# Tuning a nanobody against a DUF6876 protein

The starting design is a nanobody that sits across a helical patch, and the strands and loops beside it, on a DUF6876 domain-containing protein from Hyphomicrobiales.

Target sequence: MTTRKKLNPAIMAQFTGSETFYRYGLAGDILFTEGVKYVADIAGAYWLLDIICIANVYEPKVRAEEFQLWVLCVGDNATSIVTCDDGNGNIVYEQVLNFTDFPEPGIRLYFCNGTILLPSEY

Starting nanobody: EVQLVESGGGLVQAGGSLRLFCAASGFTVSSYVMAWLRQAPGKRREWVALILPFGRKYYADSVKDRFTISRDNAKNTVSLQMNSLKPEDTAIYFCARFSVGEPVLWGQGTQVTVSS

The predicted pose of the binder on its target:
Amino acid sequence: MTTRKKLNPAIMAQFTGSETFYRYGLAGDILFTEGVKYVADIAGAYWLLDIICIANVYEPKVRAEEFQLWVLCVGDNATSIVTCDDGNGNIVYEQVLNFTDFPEPGIRLYFCNGTILLPSEY
Amino acid sequence: EVQLVESGGGLVQAGGSLRLFCAASGFTVSSYVMAWLRQAPGKRREWVALILPFGRKYYADSVKDRFTISRDNAKNTVSLQMNSLKPEDTAIYFCARFSVGEPVLWGQGTQVTVSS
């Protein structure tokens, strides 16, 4: 059993921009910010970045959106759902997850200009 | 200590089937994007199939409907079922593990030869 770490809201709020960007090699030039790296490290959530990156390669409806809102919603029993919408409420990607140890209630991430970022970093 | 070992390659006639296996050690395959790639002589390594941590699968157009990627979490293996094989499928097949922020982990490959 792995002890799940919590995301500290005060630390999260301090990510308002990024000077260092991290490259995801599978999808070419997709980058992610320092804030996203913090979340992935603390929550063990690189799998979420994998989903976003792979969807941008293989899902035409996702690729078509210059701005993407990615939402992970985590329920009480560790079941959850990942969605992407076009910024207007139209869902273009949806995947139910049987289990995750990501902290409730989940997280919102943006994708634009080839970069995954926190809303606070937009 | 972290490694991928492919097996199941061999010689098969066109129209035949073959199943490749990829055994992982030092990590849990269900936590990563796992993929099969292949490299024919004189060509670049090309994408064949991948499976995401929660089971969504993607295939190259050239193998769609003929190949199936699968994961066995109890055995910590990934497999590739290859049906309706063509001479063009002749290649060294590699298993790979992908993750953001880590180098790609490659197996050593297994040869598949499809005779006409």
């Amino acid at each position: 059993m792995t002890t799940r770490k919590k995301l500290n809201p005060a630390i999260m709020a301090q990510f308002t921009g990024s000077e260092t960007f991290y490259r995801y090699g599978l999808a070419g030039d997709i980058l992610f910010t320092e804030g996203v790296k913090y979340v992935a490290d603390i929550a063990g959530a690189y799998w979420l970045l994998d989903i976003i990156c792979i969807a941008n390669v293989y899902e035409p409806k996702v690729r078509a959106e210059e701005f993407q809102l990615w939402v992970l919603c985590v329920g009480d029993n560790a079941t959850s759902i990942v969605t992407c919408d076009d910024g207007n409420g139209n869902i273009v990607y949806e995947q139910v997850l049987n289990f995750t140890d990501f902290p409730e209630p989940g997280i919102r991430l943006y994708f634009c200009n080839g970069t995954i970022l926190l809303p606070s970093e937009y | 200590e972290v490694q991928l070992v492919e097996s199941g390659g061999g010689l098969v006639q066109a129209g035949g089937s073959l199943r490749l296996f990829c055994a992982a050690s030092g990590f849990t395959v269900s936590s990563y994007v796992m993929a099969w790639l292949r490299q024919a002589p004189g060509k670049r390594r090309e994408w064949v199939a991948l499976i995401l941590p929660f089971g969504r699968k993607y295939y190259a157009d050239s193998v769609k409907d003929r190949f199936t990627i699968s994961r066995d979490n109890a055995k910590n293996t990934v497999s590739l079922q290859m049906n309706s094989l063509k001479p063009e499928d002749t290649a060294i097949y590699f298993c790979a593990r992908f993750s953001v922020g880590e180098p790609v982990l490659w197996g050593q490959g297994t040869q598949v030869t499809v005779s006409s």

The binder's CDR2 covers the target's W47, I51 and I54 and forms a salt bridge with its E59. CDR3 sets binder V100 among target Y24, F32, Y46 and L49. Numbering runs sequentially along each chain, not by an antibody scheme. Every structure and binding effect here is computed rather than measured.

## 1. What does F98L do?

Binder F98, in CDR3, rests against target L26. With leucine there, the candidate ranks about level with the starting design, which remains the current lead. Leucine also reaches L26, so this contact seems not to need a ring.

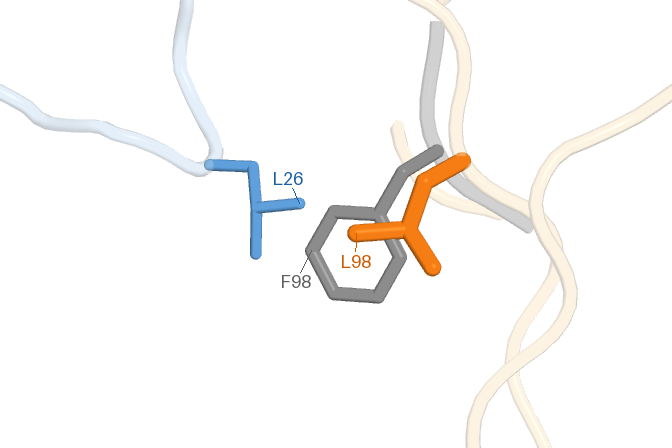
F98L beside target L26, with the old side chain in gray, the new one in orange and the target in blue. The close-ups each come from a single predicted structure, whose polar contacts are dashed; a bond that most other predictions lack is treated as absent in the text.

## 2. How does S99R fare?

Binder S99 only grazes target Y24, Y46 and D50. The arginine candidate is a far better predicted binder and becomes the current lead. R99 lies against Y46 and forms a salt bridge with D50, so its length and positive charge probably put an underused position to work.

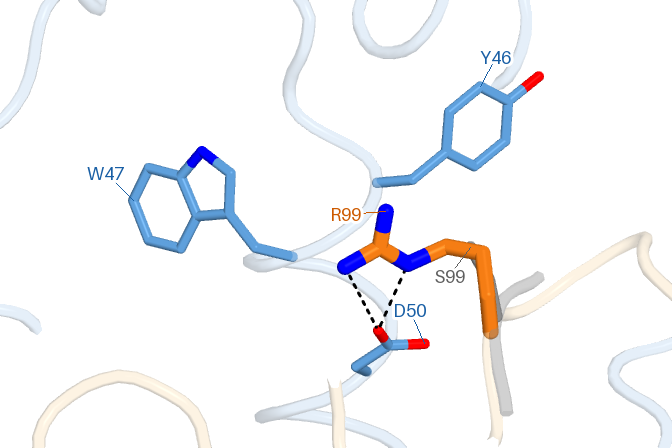
S99R with target Y46, W47 and D50.

## 3. What about Y58N?

The binder's Y58 touches the target's I54, Y58 and E59, hydrogen-bonding to the last. This replacement scores below the current lead. Asparagine keeps that bond and still meets target Y58, but leaves I54, while binder R56 loses a hydrogen bond to target Q95. A small polar side chain may offer this patch too little nonpolar surface.

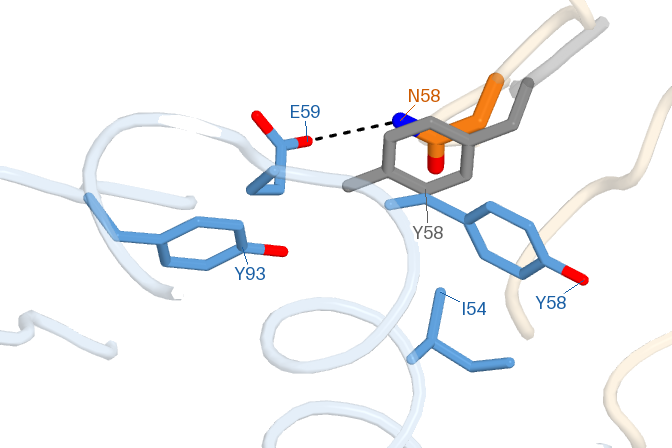
Y58N with target I54, Y58, E59 and Y93.

## 4. What comes of L52D/R56K?

Binder L52 leans on target I51 and I54, while R56 pairs with target E59 and contacts Y93, Q95 and the E94 backbone. The candidate ranks higher, and both replacements carry forward. D52 hydrogen-bonds to Q95, and K56 keeps the salt bridge while lying along Y93 and Q95. The pair may suit this partly polar strand, though neither can be credited alone.

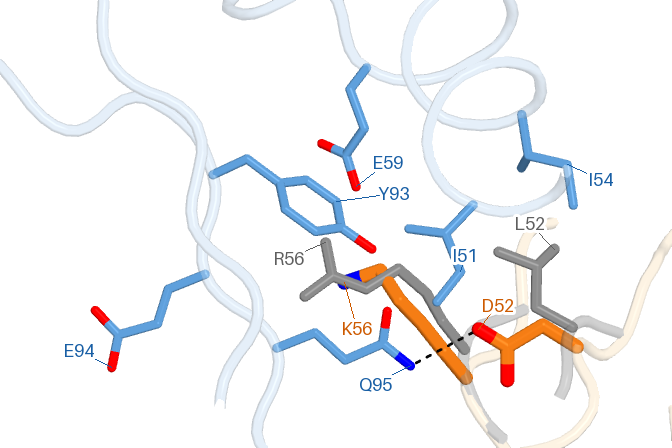
L52D/R56K with target I51, I54, E59, Y93 and Q95.

## 5. What happens with K56Q?

Binder K56 holds the salt bridge to target E59 and touches Y93 and Q95. With glutamine, the design scores far below the current lead. No reliable pose emerges, so the missing positive charge is only a possible cause.

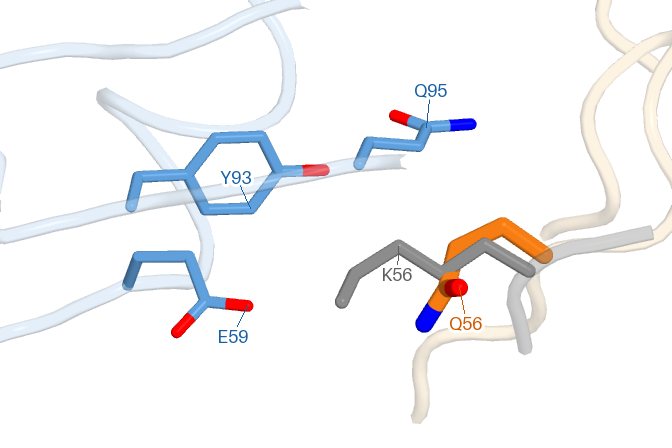
K56Q with target E59, Y93 and Q95.

## 6. Where does R99A/V104F rank?

Binder R99 engages target Y46 and D50, whereas V104 has no lasting contact with the target. The result is a poorer predicted binder. A99 merely brushes target Y24 and D50, and F104 finds no steady partner. Losing arginine's contacts is the likelier cause, although the two replacements are not separated.

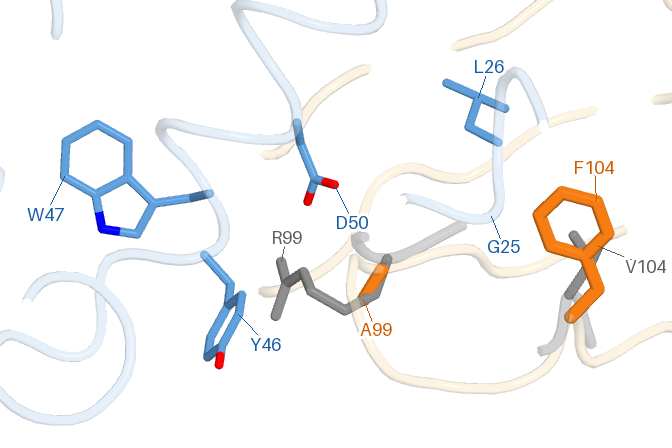
R99A/V104F with target L26, Y46, W47 and D50.

## 7. What does Y58H/F98V change?

Binder Y58 meets target I54, Y58 and E59, and binder F98 meets target L26. The ranking hardly moves, so the current lead stays. Histidine preserves most of the packing and the E59 hydrogen bond, and valine still reaches L26, which may explain the tie. Binder K56 loses its salt bridge, suggesting that lysine contributes more than this one pairing.

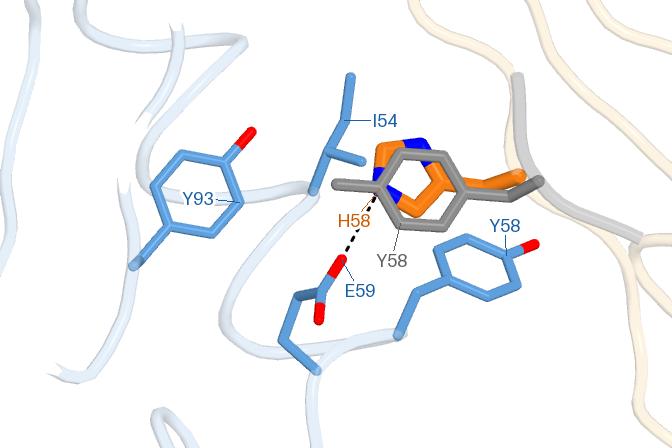
Y58H with target I54, Y58, E59 and Y93.

## 8. How does R99L/V100W compare?

Binder R99 pairs with target D50. Its neighbour V100 nestles among target Y24, F32, Y46 and L49, with a backbone hydrogen bond to D50. This candidate ranks far lower and cannot be placed with confidence. Lost charge, crowding by tryptophan or both could be responsible.

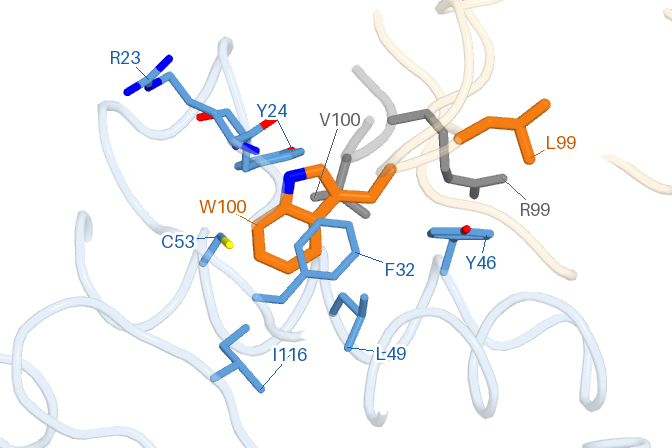
R99L/V100W with target Y24, F32, Y46 and L49.

## 9. What follows from K56A/F98K?

Binder K56 contacts target E59, Y93 and Q95, while F98 sits on target L26. The pair makes a far poorer predicted binder, with no dependable pose. Alanine lacks lysine's reach and charge, and K98 would put a charge beside a nonpolar residue, so either might hurt.

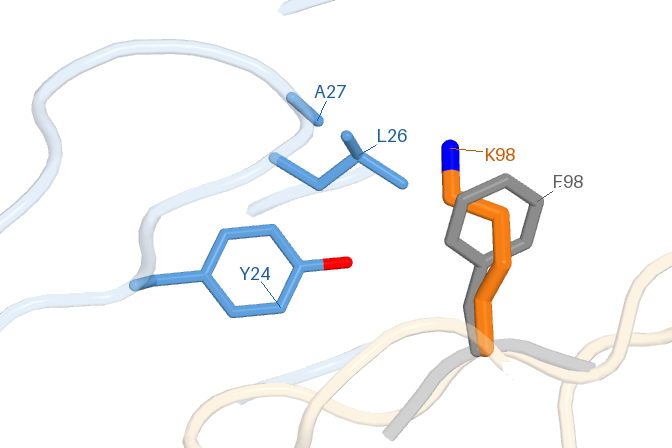
F98K laid onto the earlier design's pose, with target Y24, L26 and A27.

## 10. What about Y58L/F98L?

Binder Y58 lies against target I54, Y58 and E59, with a hydrogen bond to E59, and binder F98 touches target L26. The candidate scores above the current lead and takes its place. L58 now touches just target Y58, and L98 keeps L26. Since F98L alone was neutral in the starting design, Y58L is the likelier contributor, but its reduced contacts don't explain the gain.

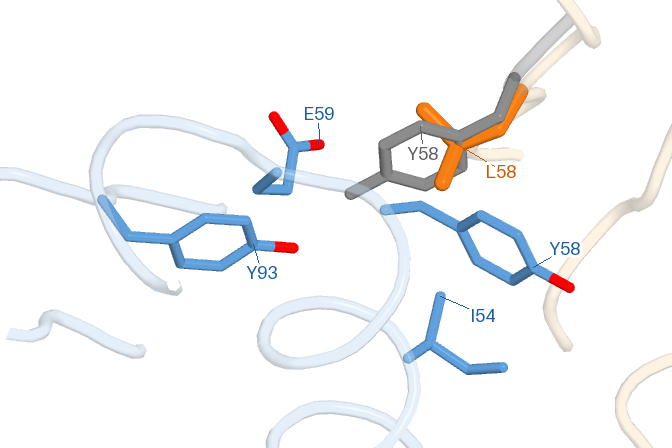
Y58L with target I54, Y58, E59 and Y93.

## 11. What does L50Q/L58F do?

Both binder leucines touch target Y58, and L50 also meets target I54. The design ranks far lower. Q50 hydrogen-bonds to target Y58 but leaves I54, while F58 spreads over I54, Y58 and Y93. CDR3 gains some packing too, yet binder K56 and R99 both lose their salt bridges, and K56 its hydrogen bond to Y93. The interface may shift in a way that extra packing cannot repay.

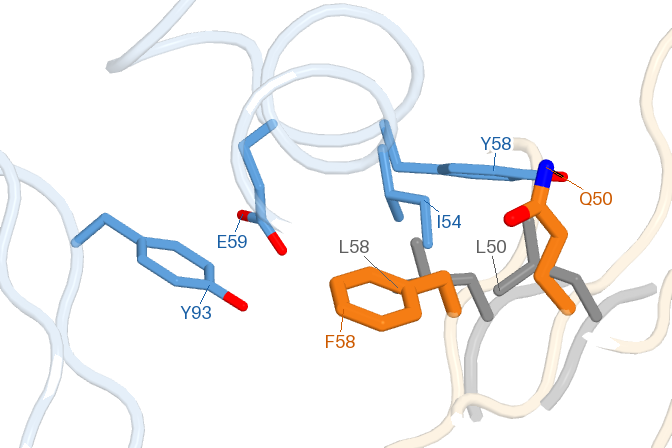
L50Q/L58F with target I54, Y58, E59 and Y93.

## 12. How does K56Q/V100W fare?

Binder K56 bonds with target E59 and Y93, and V100 occupies the largely aromatic pocket around target F32. This is a far poorer predicted binder, and its placement is uncertain. K56Q was already very costly alone, so tryptophan's share is unknown.

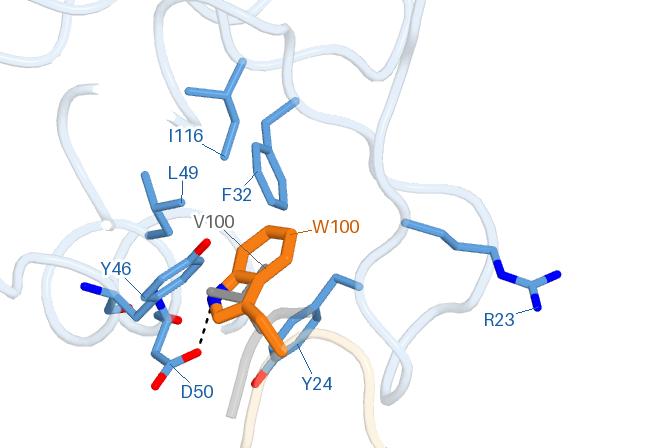
V100W with target Y24, F32, Y46 and L49.

## 13. What comes of L98W/V100I?

Binder L98 rests on target L26, next to V100 in its pocket. The candidate scores far below the current lead and yields no trustworthy pose. Enlarging two adjacent side chains may keep CDR3 from seating.

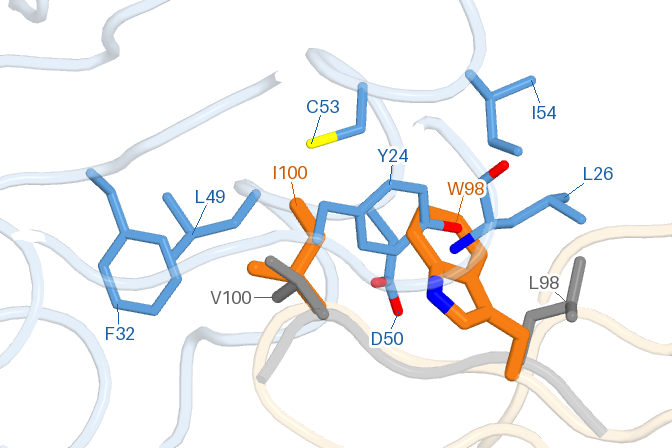
L98W/V100I laid onto the earlier design's pose, with target Y24, L26, F32 and L49.

## 14. Where does D52N/R99V rank?

Binder D52 hydrogen-bonds to target Q95, and R99 contacts target Y46 and D50. The pair ranks far lower, without a clear pose to inspect. Valine cannot form the D50 salt bridge, a plausible cause, though D52N may contribute.

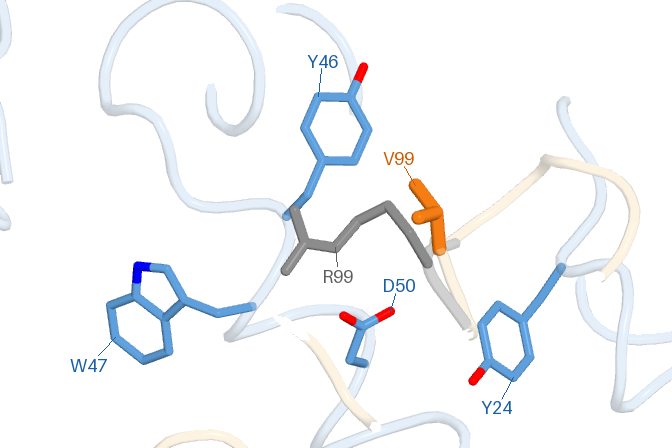
R99V laid onto the earlier design's pose, with target Y24, Y46, W47 and D50.

## 15. What happens with R99S/V100W?

Binder R99 and V100 both hold target D50, one by its side chain and the other by its backbone. Replacing them gives a far poorer predicted binder with no reliable placement. Serine undoes the earlier gain from arginine, so tryptophan again cannot be judged separately.

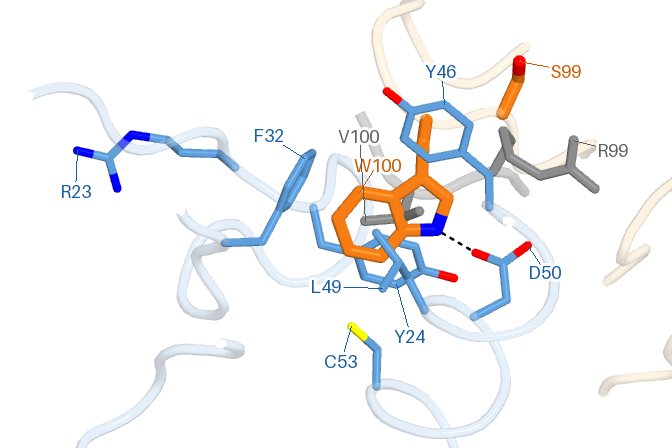
R99S/V100W with target Y24, F32, Y46 and D50.

## 16. How does D52Q/F54M compare?

Binder D52 bonds to target Q95, while F54 lies against target W47, I51 and L97. The candidate scores far below the current lead. Q52 keeps the bond and adds target I54, but M54 loses I51. Binder K56 and L58 also lose their packing against target Y93 and Y58, respectively. The longer residue at 52 or the missing ring at 54 may unsettle CDR2.

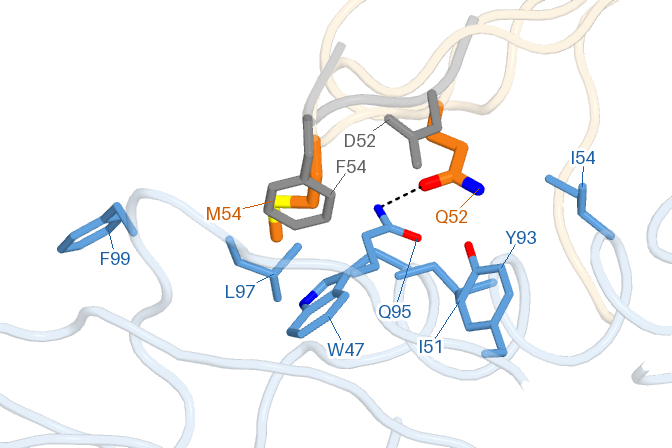
D52Q/F54M with target W47, I51, I54, Q95 and L97.

## 17. What does L98V/V100I change?

Binder L98 touches target L26, and V100 sits among target Y24, F32, Y46 and L49. This candidate ranks lower. V98 adds target Y24, and I100 adds packing against target D50 and C53, while binder K56 loses its hydrogen bond to target Y93. Valine at 98 was tolerated in an earlier pair, so isoleucine may overfill the pocket.

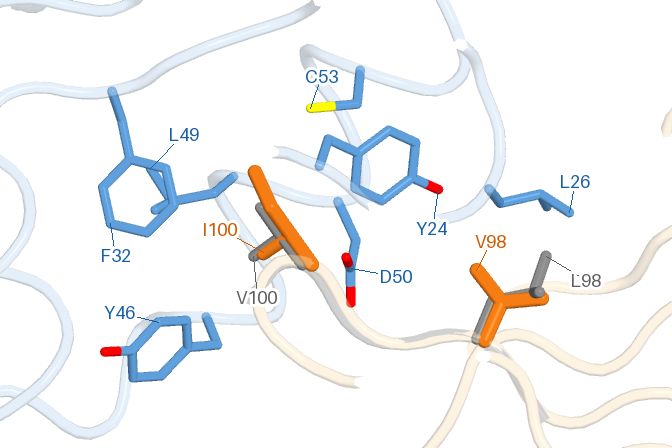
L98V/V100I with target Y24, L26, F32, D50 and C53.

## What this target wants

The best design is candidate 10, carrying L52D/R56K/Y58L/F98L/S99R. It is a far better predicted binder than the start, with a confidently modelled interface.

Final sequence: EVQLVESGGGLVQAGGSLRLFCAASGFTVSSYVMAWLRQAPGKRREWVALIDPFGKKLYADSVKDRFTISRDNAKNTVSLQMNSLKPEDTAIYFCARLRVGEPVLWGQGTQVTVSS

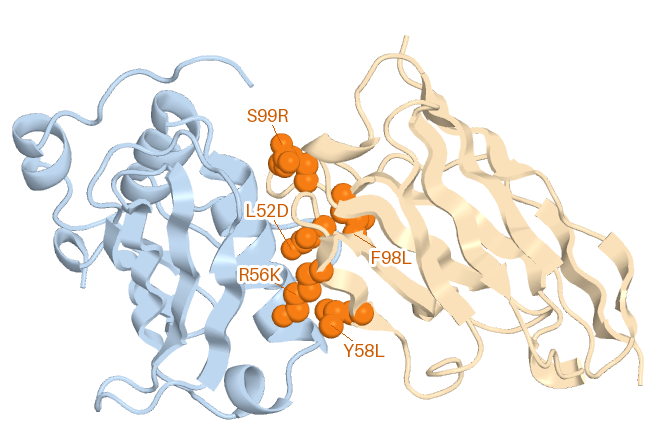
The final complex, with the target in pale blue, the binder in pale orange and side chains that differ from the start as orange spheres.

In CDR3, the predictions favor arginine at binder position 99, against target Y46 and D50, the clearest single gain. They also favor a compact valine at 100 for the aromatic pocket. Position 98 is more forgiving, with phenylalanine, leucine and valine all covering target L26.

In CDR2, they favor lysine at 56 near target E59 and Y93, together with aspartate at 52 for target Q95. Leucines at binder positions 50 and 58 cover target Y58, and phenylalanine at 54 meets target W47, I51 and L97.

The predictions argue against removing the positive side chains at 56 or 99, or placing asparagine at 58. Extra bulk at 98 and 100 and a polar residue at 50 also look risky, though these were tried only in pairs. Added contacts alone do not make a better predicted binder.